The starting design is an antibody Fv modelled against a largely helical patch of a DUF1330 domain-containing protein from Pseudomonadota. Every structure and binding outcome here is computed, and none comes from an experiment.

Target: MPVLNFSYATIKDSAAFQDYVRKAAELMQNHNIETVVRGTYRTTLRGNEKIRHVTAVFRYPDLENALRFYNSSAYRDLIPLRDAACEMEIQFYDE

Starting design: VH: QVQLVQSGAEVKKPGSSVKVSCKASGGSISYSIVSWVRQAPGQGLEYLGYIIPQYDLTNYNEKFKGRVTITADKSTSTAYMELSSLRSEDTAVYYCARVPLFLKPKSTNENVWGQGTMVTVSS VL: DVVMTQSPLSLPVTLGQPASISCRSSQSLVDPYGDTDLNWFQQRPGQSPRRLIYKVSNRDSGVPDRFSGSGSGTDFTLKISRVEAEDVGVYYCMQDLNFRWTFGQGTKLEIK

The predicted pose of the binder on its target:
């Protein structure tokens, strides 16, 4: 079953975040991970306002593939950059 | 640090079932891979299957598929392994083991094992 | 299924001398993301197994630096640079290529 990965980030350092996104996207492109959409926060209709907030959705072939990506040495090497760049939430949904 | 404590030893008759528990303390098992392994007396280690409790995602060794059921209760941080249609060759120490799903740099990459549960199947 | 083959199965060693254990897999353990999913476990007498090495060469926390792992593809080695009395036990290689585990037969390390 394909799995949708919803990622939400509050950006702390814009240059670091751009570097993280570029490097993560390269890893994803090499490994059958589809970028479905990216978005930049515009406004809130109901709920809390966000500041410097972005979202992205990725599609993985299945949950096992998604877990392997996030547990890979290549992704783990990006974690310090990610955490310096933003506060990120990563969630998985069945498609 | 996460610790895994398993239920006590059991003596079972052939044809019956056993359910072994594995309770985590010092952390949640929700975002973990919890695996079950057995070791017959004087023998090596044999994999049974795993569960990822957050997703109720299971996988079983084909040798045991149909006889083994692995479940978890996230609210009590406890995993369970049930083996049915017991035979004398199922006599073994049964272990649970845990690794976190989302590894952090260095300090959280721990593969932790329970103390083992002896299951003896005899007439 | 992936088959893991260890040699030797019995390894008597003199205290203070090096020890080496080989493990061979029936197929490459390189996963789609470039990791090699080979682990080493130690089981001391009367104890649960303990992971020593993950992803070929990474020592777990608390594992002495006299333990080292190496290898690639299908051929792997665990080395103990200087065997101590506490190293007595059975050593297993294990693959977790698809989160599913396969163990080698085990190597019983004993002090001569």
């Amino acid at each position: 079953m394909p799995v949708l990965n919803f990622s939400y980030a509050t950006i702390k350092d814009s240059a670091a975040f751009q570097d993280y996104v570029r490097k993560a996207a390269e890893l994803m492109q090499n490994h059958n991970i589809e970028t479905v959409v990216r978005g930049t926060y515009r406004t809130t209709l109901r709920g809390n306002e966000k500041i410097r907030h972005v979202t992205a959705v990725f599609r993985y072939p299945d949950l096992e593939n998604a877990l392997r990506f996030y547990n890979s040495s290549a992704y783990r090497d990006l974690i310090p950059l990610r955490d310096a760049a933003c506060e990120m939430e990563i969630q998985f949904y069945d498609e | 640090q996460v610790q895994l404590v398993q239920s006590g030893a059991e003596v079972k008759k052939p044809g019956s079932s056993v359910k072994v528990s594995c309770k985590a303390s010092g952390g949640s098992i929700s975002y973990s891979i919890v695996s079950w392994v057995r070791q017959a007396p004087g023998q090596g280690l044999e994999y049974l299957g795993y569960i990822i409790p957050q997703y109720d995602l299971t996988n079983y060794n084909e040798k045991f598929k149909g006889r083994v059921t692995i479940t978890a209760d996230k609210s009590t941080s406890t995993a369970y392994m049930e083996l049915s249609s017991l035979r004398s060759e199922d006599t073994a120490v049964y272990y649970c083991a845990r690794v976190p799903l989302f590894l952090k740099p260095k300090s959280t990459n721990e593969n932790v094992w329970g103390q083992g549960t002896m299951v003896t199947v005899s007439s | 299924d992936v088959v893991m083959t260890q040699s030797p199965l019995s390894l008597p060693v003199t205290l203070g001398q090096p020890a080496s254990i080989s493990c061979r897999s029936s197929q490459s353990l390189v996963d789609p993301y470039g990791d090699t999913d080979l682990n080493w476990f130690q089981q001391r007498p009367g104890q649960s197994p303990r992971r020593l090495i993950y992803k070929v060469s990474n020592r777990d926390s608390g594992v002495p630096d006299r333990f080292s792992g190496s290898g690639s593809g299908t051929d792997f080695t665990l080395k103990i640079s200087r065997v101590e009395a506490e190293d007595v036990g059975v050593y297993y290689c294990m693959q977790d290529l698809n989160f599913r585990w396969t163990f080698g037969q085990g190597t019983k390390l004993e002090i001569k």

Binder residues carry HC (heavy chain) or LC (light chain) and are numbered sequentially along each chain. Residues without a prefix belong to the target.

HC Y55 and HC L57 in CDR-H2 rest on L63, while CDR-H3 reaches L67, N71, R76, I79 and F92. CDR-L1 spans H31 and the stretch from N65 to S73, and CDR-L3 meets E64, L67 and R68. Each trial modifies the incumbent, the best design so far, and is judged against it.

## Trial 1: HC L103K and LC R100K

HC L103 in CDR-H3 lies against R76, and LC R100 in CDR-L3 grazes E64. Predicted affinity is essentially unchanged, so the incumbent stays. Neither lysine can be placed reliably, which leaves the apparent tolerance unexplained.

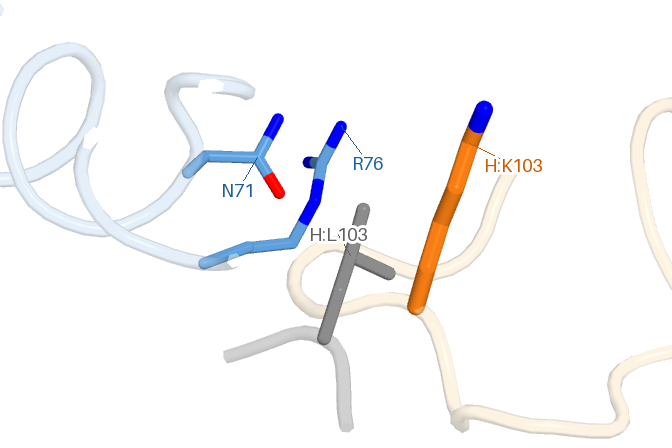
HC L103K near N71 and R76, with the old side chain gray, the new one orange and target residues blue. Throughout, dashed lines are the polar contacts of just the one model drawn; the text goes by what most predictions agree on, which may be fewer bonds.

## Trial 2: LC F99A

The ring of LC F99 in CDR-L3 covers E64, L67 and R68. Trimming it to alanine is computed to be unfavorable. No dependable pose emerges, but a methyl group probably covers too little of this helix face.

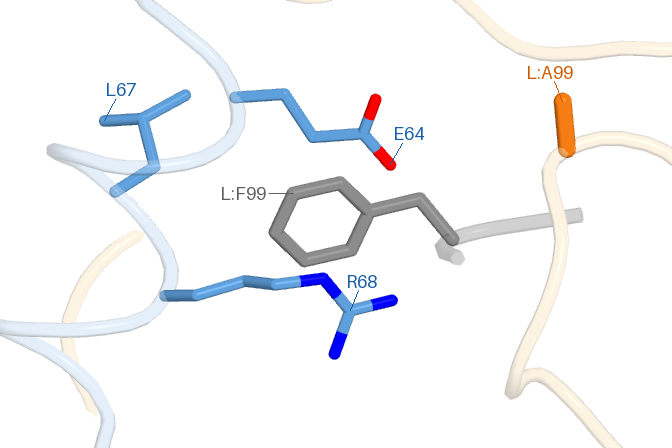
LC F99A laid onto the incumbent's pose, beside E64, L67 and R68.

## Trial 3: HC I52R and LC Y33R

HC I52 in CDR-H2 just reaches L67. LC Y33 in CDR-L1 nestles among H31, R68, F69 and S72 and hydrogen-bonds to N65. With both arginines, predicted affinity decreases. The geometry is uncertain, and added positive charge near R68 could be a liability at either position.

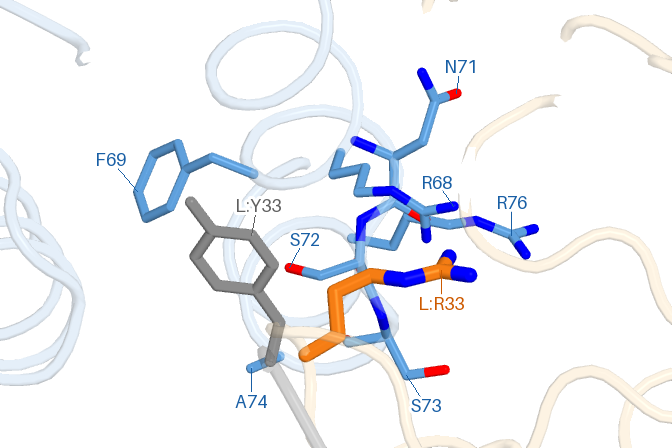
LC Y33R laid onto the incumbent's pose, near R68, F69 and S72.

## Trial 4: LC D31W and LC L97Q

LC D31 in CDR-L1 forms a salt bridge with R68, and LC L97 in CDR-L3 makes a backbone hydrogen bond to it. The pair is computed to be about neutral and is not kept. Although the new contacts are unresolved, that salt bridge seems dispensable or replaceable.

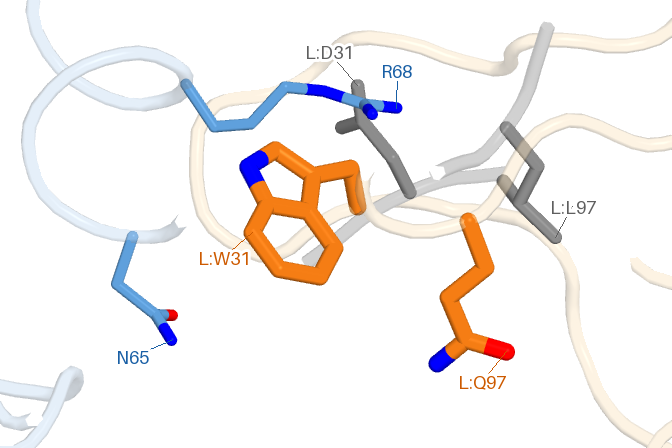
LC D31W and LC L97Q with N65 and R68.

## Trial 5: LC D35N

LC D35 in CDR-L1 touches S72 and S73, hydrogen-bonding to the latter's backbone and side chain. Asparagine is predicted to destabilize the complex. Its placement is unclear, but an amide may accept these bonds less well than a carboxylate does.

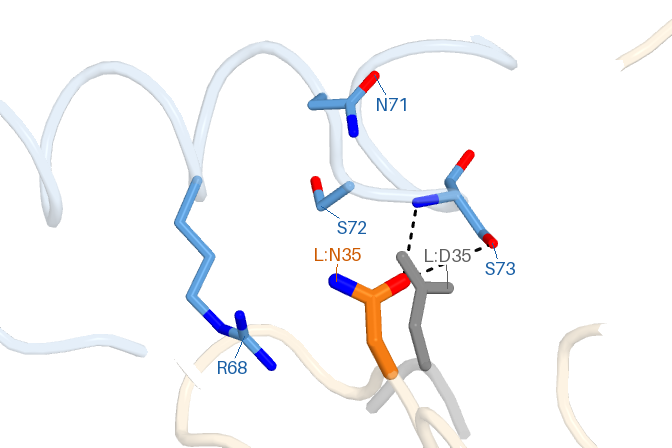
LC D35N with R68, N71, S72 and S73.

## Trial 6: HC F102L

HC F102 in CDR-H3 leans on F92. Predicted affinity increases with leucine, and this variant becomes the incumbent.

HC L102 lies against R76 and makes backbone hydrogen bonds to N71 and R76. CDR-H2 gains packing on E64 and L67, and LC P32 on H31, while HC L101 loses its hold on L67 and N71 and HC L103 leaves R76. The smaller side chain apparently lets the interface settle differently, well beyond the substituted position.

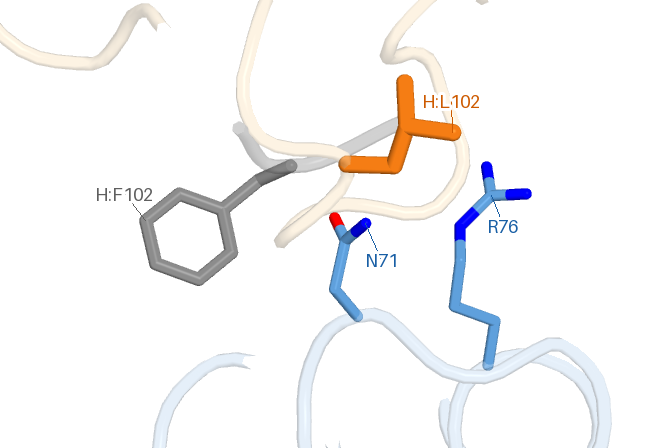
HC F102L near N71 and R76, with the old binder laid onto the new pose.

## Trial 7: LC Y33R

LC Y33 still sits among H31, R68, F69 and S72. Arginine, now tried alone, is computed to be strongly unfavorable. There is no trustworthy pose, but lost ring packing and repulsion from R68 are plausible causes.

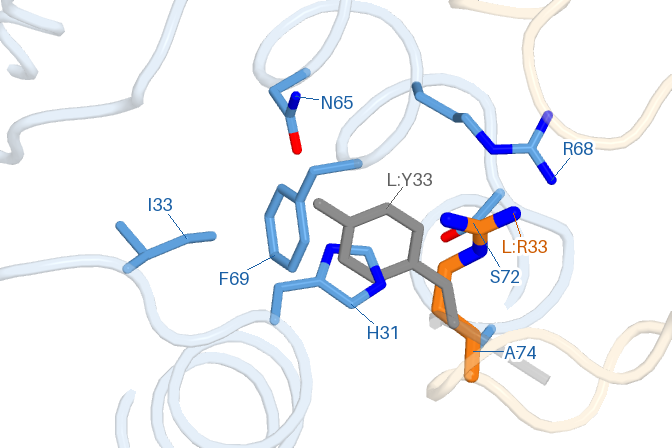
LC Y33R among H31, R68, F69 and S72.

## Trial 8: LC Y33T

Threonine replaces the same ring between H31 and R68. Predicted affinity decreases. The contacts cannot be assigned, though this short, branched residue may give up the ring's packing without supplying anything in return.

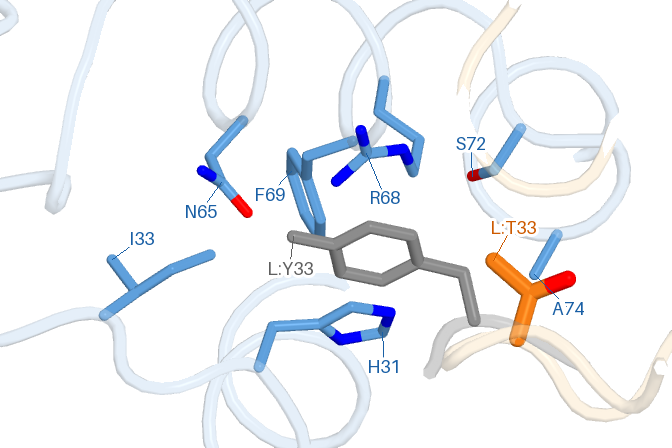
LC Y33T with H31, R68, F69 and S72.

## Trial 9: LC N98D and LC F99D

In CDR-L3, LC N98 hydrogen-bonds to R68 and LC F99 covers E64, L67 and R68. The two aspartates are predicted to destabilize the complex greatly. No pose is secure, but the pair probably strips cover from L67 while crowding negative charge near E64.

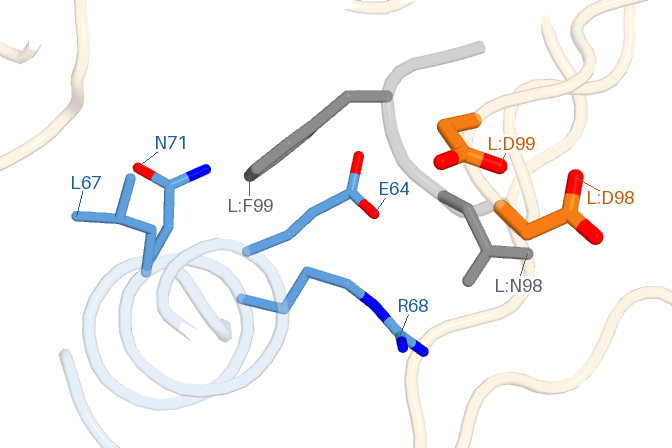
LC N98D and LC F99D laid onto the incumbent's pose, beside E64, L67 and R68.

## Trial 10: LC D31N and LC Y33A

LC D31 now only brushes R68, while LC Y33 keeps its broad contact around H31 and F69. The combination is computed to be unfavorable. Uncompensated loss of the ring is a reasonable guess, but the pose is uncertain and neither substitution is isolated.

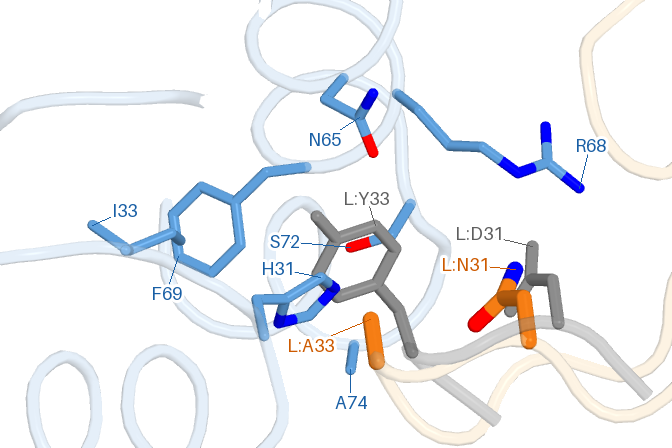
LC D31N and LC Y33A near H31, N65, R68 and F69.

## Trial 11: HC L57Y and LC Y33L

HC L57 rests on L63 and E64, and LC Y33 on H31, R68, F69 and S72. Predicted affinity decreases sharply. Without a reliable structure, crowding in CDR-H2 cannot be distinguished from a poor fit in CDR-L1.

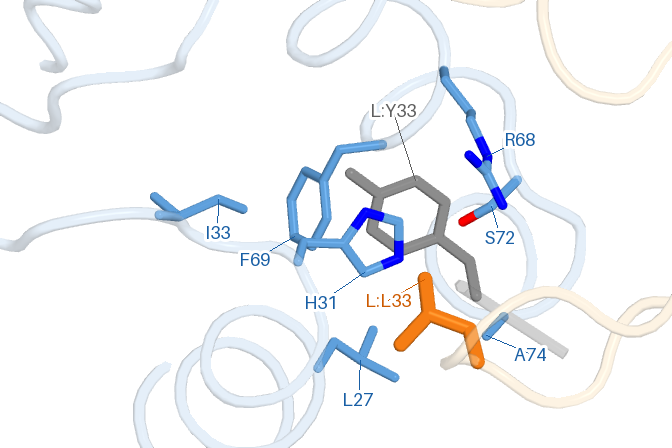
LC Y33L with L27, H31, R68 and F69.

## Trial 12: HC L101Q and LC D31E

HC L101 makes marginal contact with N71, as LC D31 does with R68. Together the substitutions are predicted to destabilize the complex.

HC Q101 gains packing on L67 and a backbone hydrogen bond to N71, and LC E31 forms a salt bridge with R68. However, HC L102 loses its backbone bonds to N71 and R76, and HC L57 leaves E64. These losses may outweigh the gains.

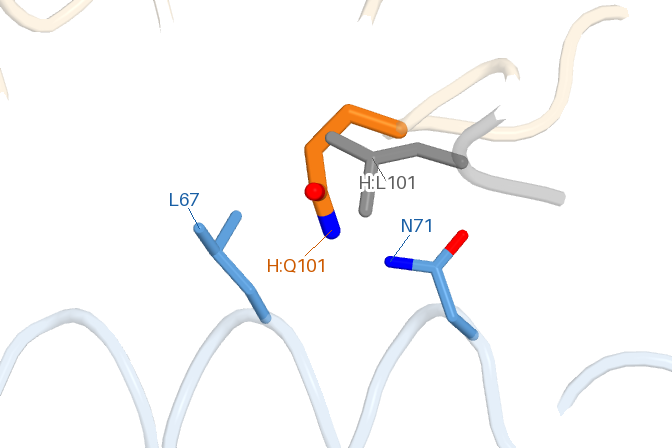
HC L101Q beside L67 and N71.

## Trial 13: HC S107V

HC S107 in CDR-H3 scarcely reaches R76. With valine, predicted affinity increases greatly, and the substitution is carried forward.

HC V107 and HC P105 both gain backbone hydrogen bonds to R76 as HC L102 gives up its own, and LC Y33 picks up I33. Valine's side chain cannot hydrogen-bond, so its branching probably helps by holding the backbone in a shape that suits R76.

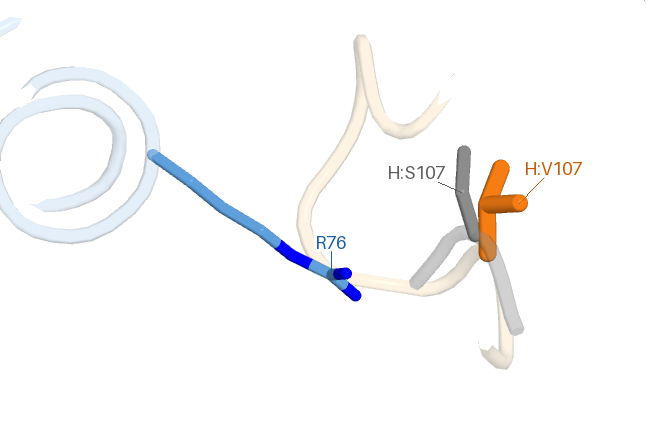
HC S107V beside R76.

## Trial 14: HC L102W

HC L102 lies against R76 and makes a backbone bond to N71. Tryptophan is computed to be highly unfavorable. It keeps both contacts and adds packing on N71, but HC P105 and HC V107 lose their bonds to R76. As with the original phenylalanine, aromatic bulk seems to keep the loop from seating well.

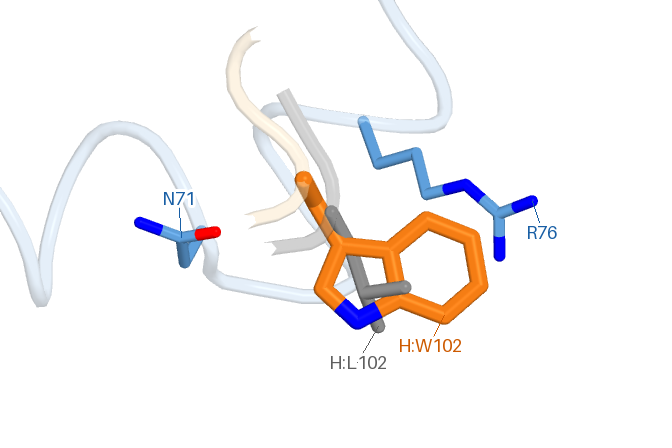
HC L102W with N71 and R76.

## Trial 15: HC Y55F and LC D37H

HC Y55 covers L63 and L67. LC D37 in CDR-L1, initially paired with R68, now has no persistent target contact. The pair is predicted to stabilize the complex, and both substitutions enter the incumbent.

HC F55 covers the same leucines and LC H37 finds no steady partner, while LC Y33 loses packing on I33 and LC F99 on R68. These contacts do not explain the gain. A less polar ring may suit the leucines, but either substitution could be responsible.

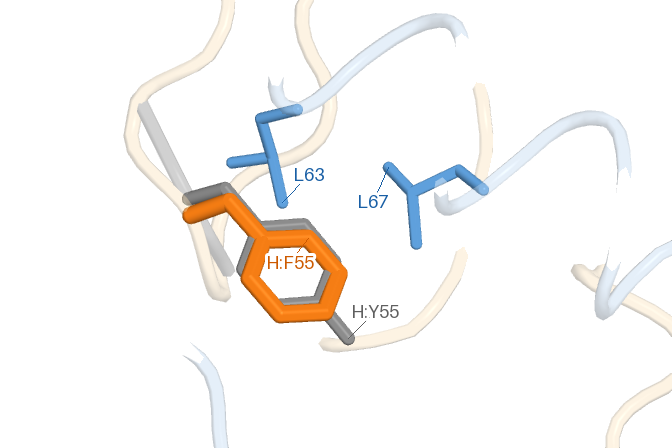
HC Y55F beside L63 and L67.

## Trial 16: LC Y33D

LC Y33 now touches L27, H31, R68, F69 and S72. Predicted affinity holds roughly level, and the incumbent stays.

LC D33 hydrogen-bonds to H31 and rests against H31 and A74. Packing appears elsewhere on N30, N71 and P80, although LC P32 and LC D35 each lose a hydrogen bond. The new contacts, perhaps with negative charge near R68, may compensate for the ring.

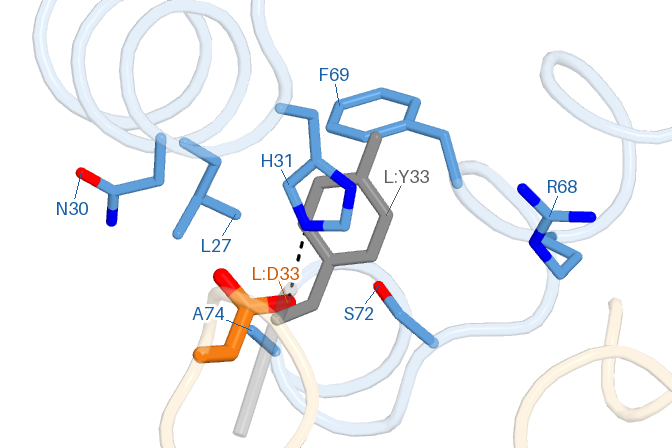
LC Y33D with N30, H31, R68 and A74.

## Trial 17: HC L101K and LC D31W

HC L101 skims N71, and LC D31 skims R68. The computed effect is strongly unfavorable, and the pose is unresolved. The tolerance of LC D31W in trial 4 casts suspicion on the lysine, but the background and partner substitution differ.

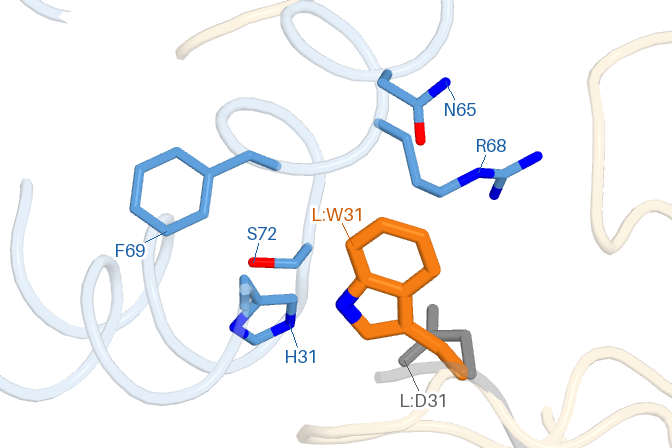
LC D31W near H31, N65 and R68.

## Trial 18: HC L103E

HC L103 now rests on Y70. Glutamate decreases predicted affinity. It forms a salt bridge with R82, but the Y70 packing disappears, as does the bond from HC V107 to R76. The new ion pair probably does not repay those losses.

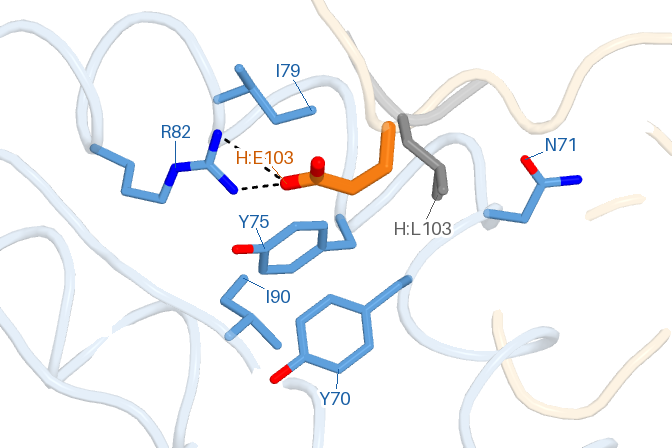
HC L103E with Y70, I79 and R82.

## What the target asks of a binder

The best design overall comes from trial 15 and carries HC Y55F, HC F102L, HC S107V and LC D37H. Its predicted affinity is far above that of the start, and its interface is modelled with confidence.

Final design: VH: QVQLVQSGAEVKKPGSSVKVSCKASGGSISYSIVSWVRQAPGQGLEYLGYIIPQFDLTNYNEKFKGRVTITADKSTSTAYMELSSLRSEDTAVYYCARVPLLLKPKVTNENVWGQGTMVTVSS VL: DVVMTQSPLSLPVTLGQPASISCRSSQSLVDPYGDTHLNWFQQRPGQSPRRLIYKVSNRDSGVPDRFSGSGSGTDFTLKISRVEAEDVGVYYCMQDLNFRWTFGQGTKLEIK

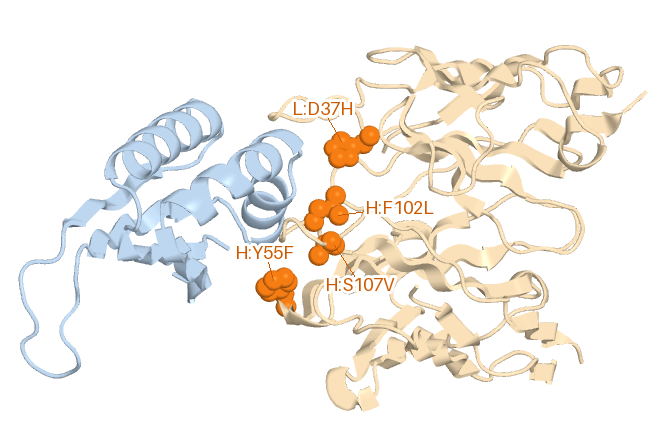
The final complex, with the target pale blue, the binder pale orange and side chains that differ from the start as orange spheres.

The predictions favor a CDR-H3 whose backbone bonds to N71 and R76, supported by moderately sized nonpolar residues: HC L102, HC V107, HC L103 against Y70 and HC P105 against I79. They also favor aromatic cover for L63 and L67, supplied by HC F55 and LC F99. Around that patch, the model pairs E64 with HC Y50 and LC R100, and R68 with LC N98.

In CDR-L1, the predictions favor the carboxylate of LC D35 at S73 and the ring of LC Y33 near H31, with aspartate the only replacement tried that keeps pace with that ring. They disfavor arginine or threonine at LC 33, alanine at LC 99, paired acids at LC 98 and LC 99, aromatic bulk at HC 102 and glutamate at HC 103. Added salt bridges bring no predicted benefit in the variants that also lose backbone bonds to R76.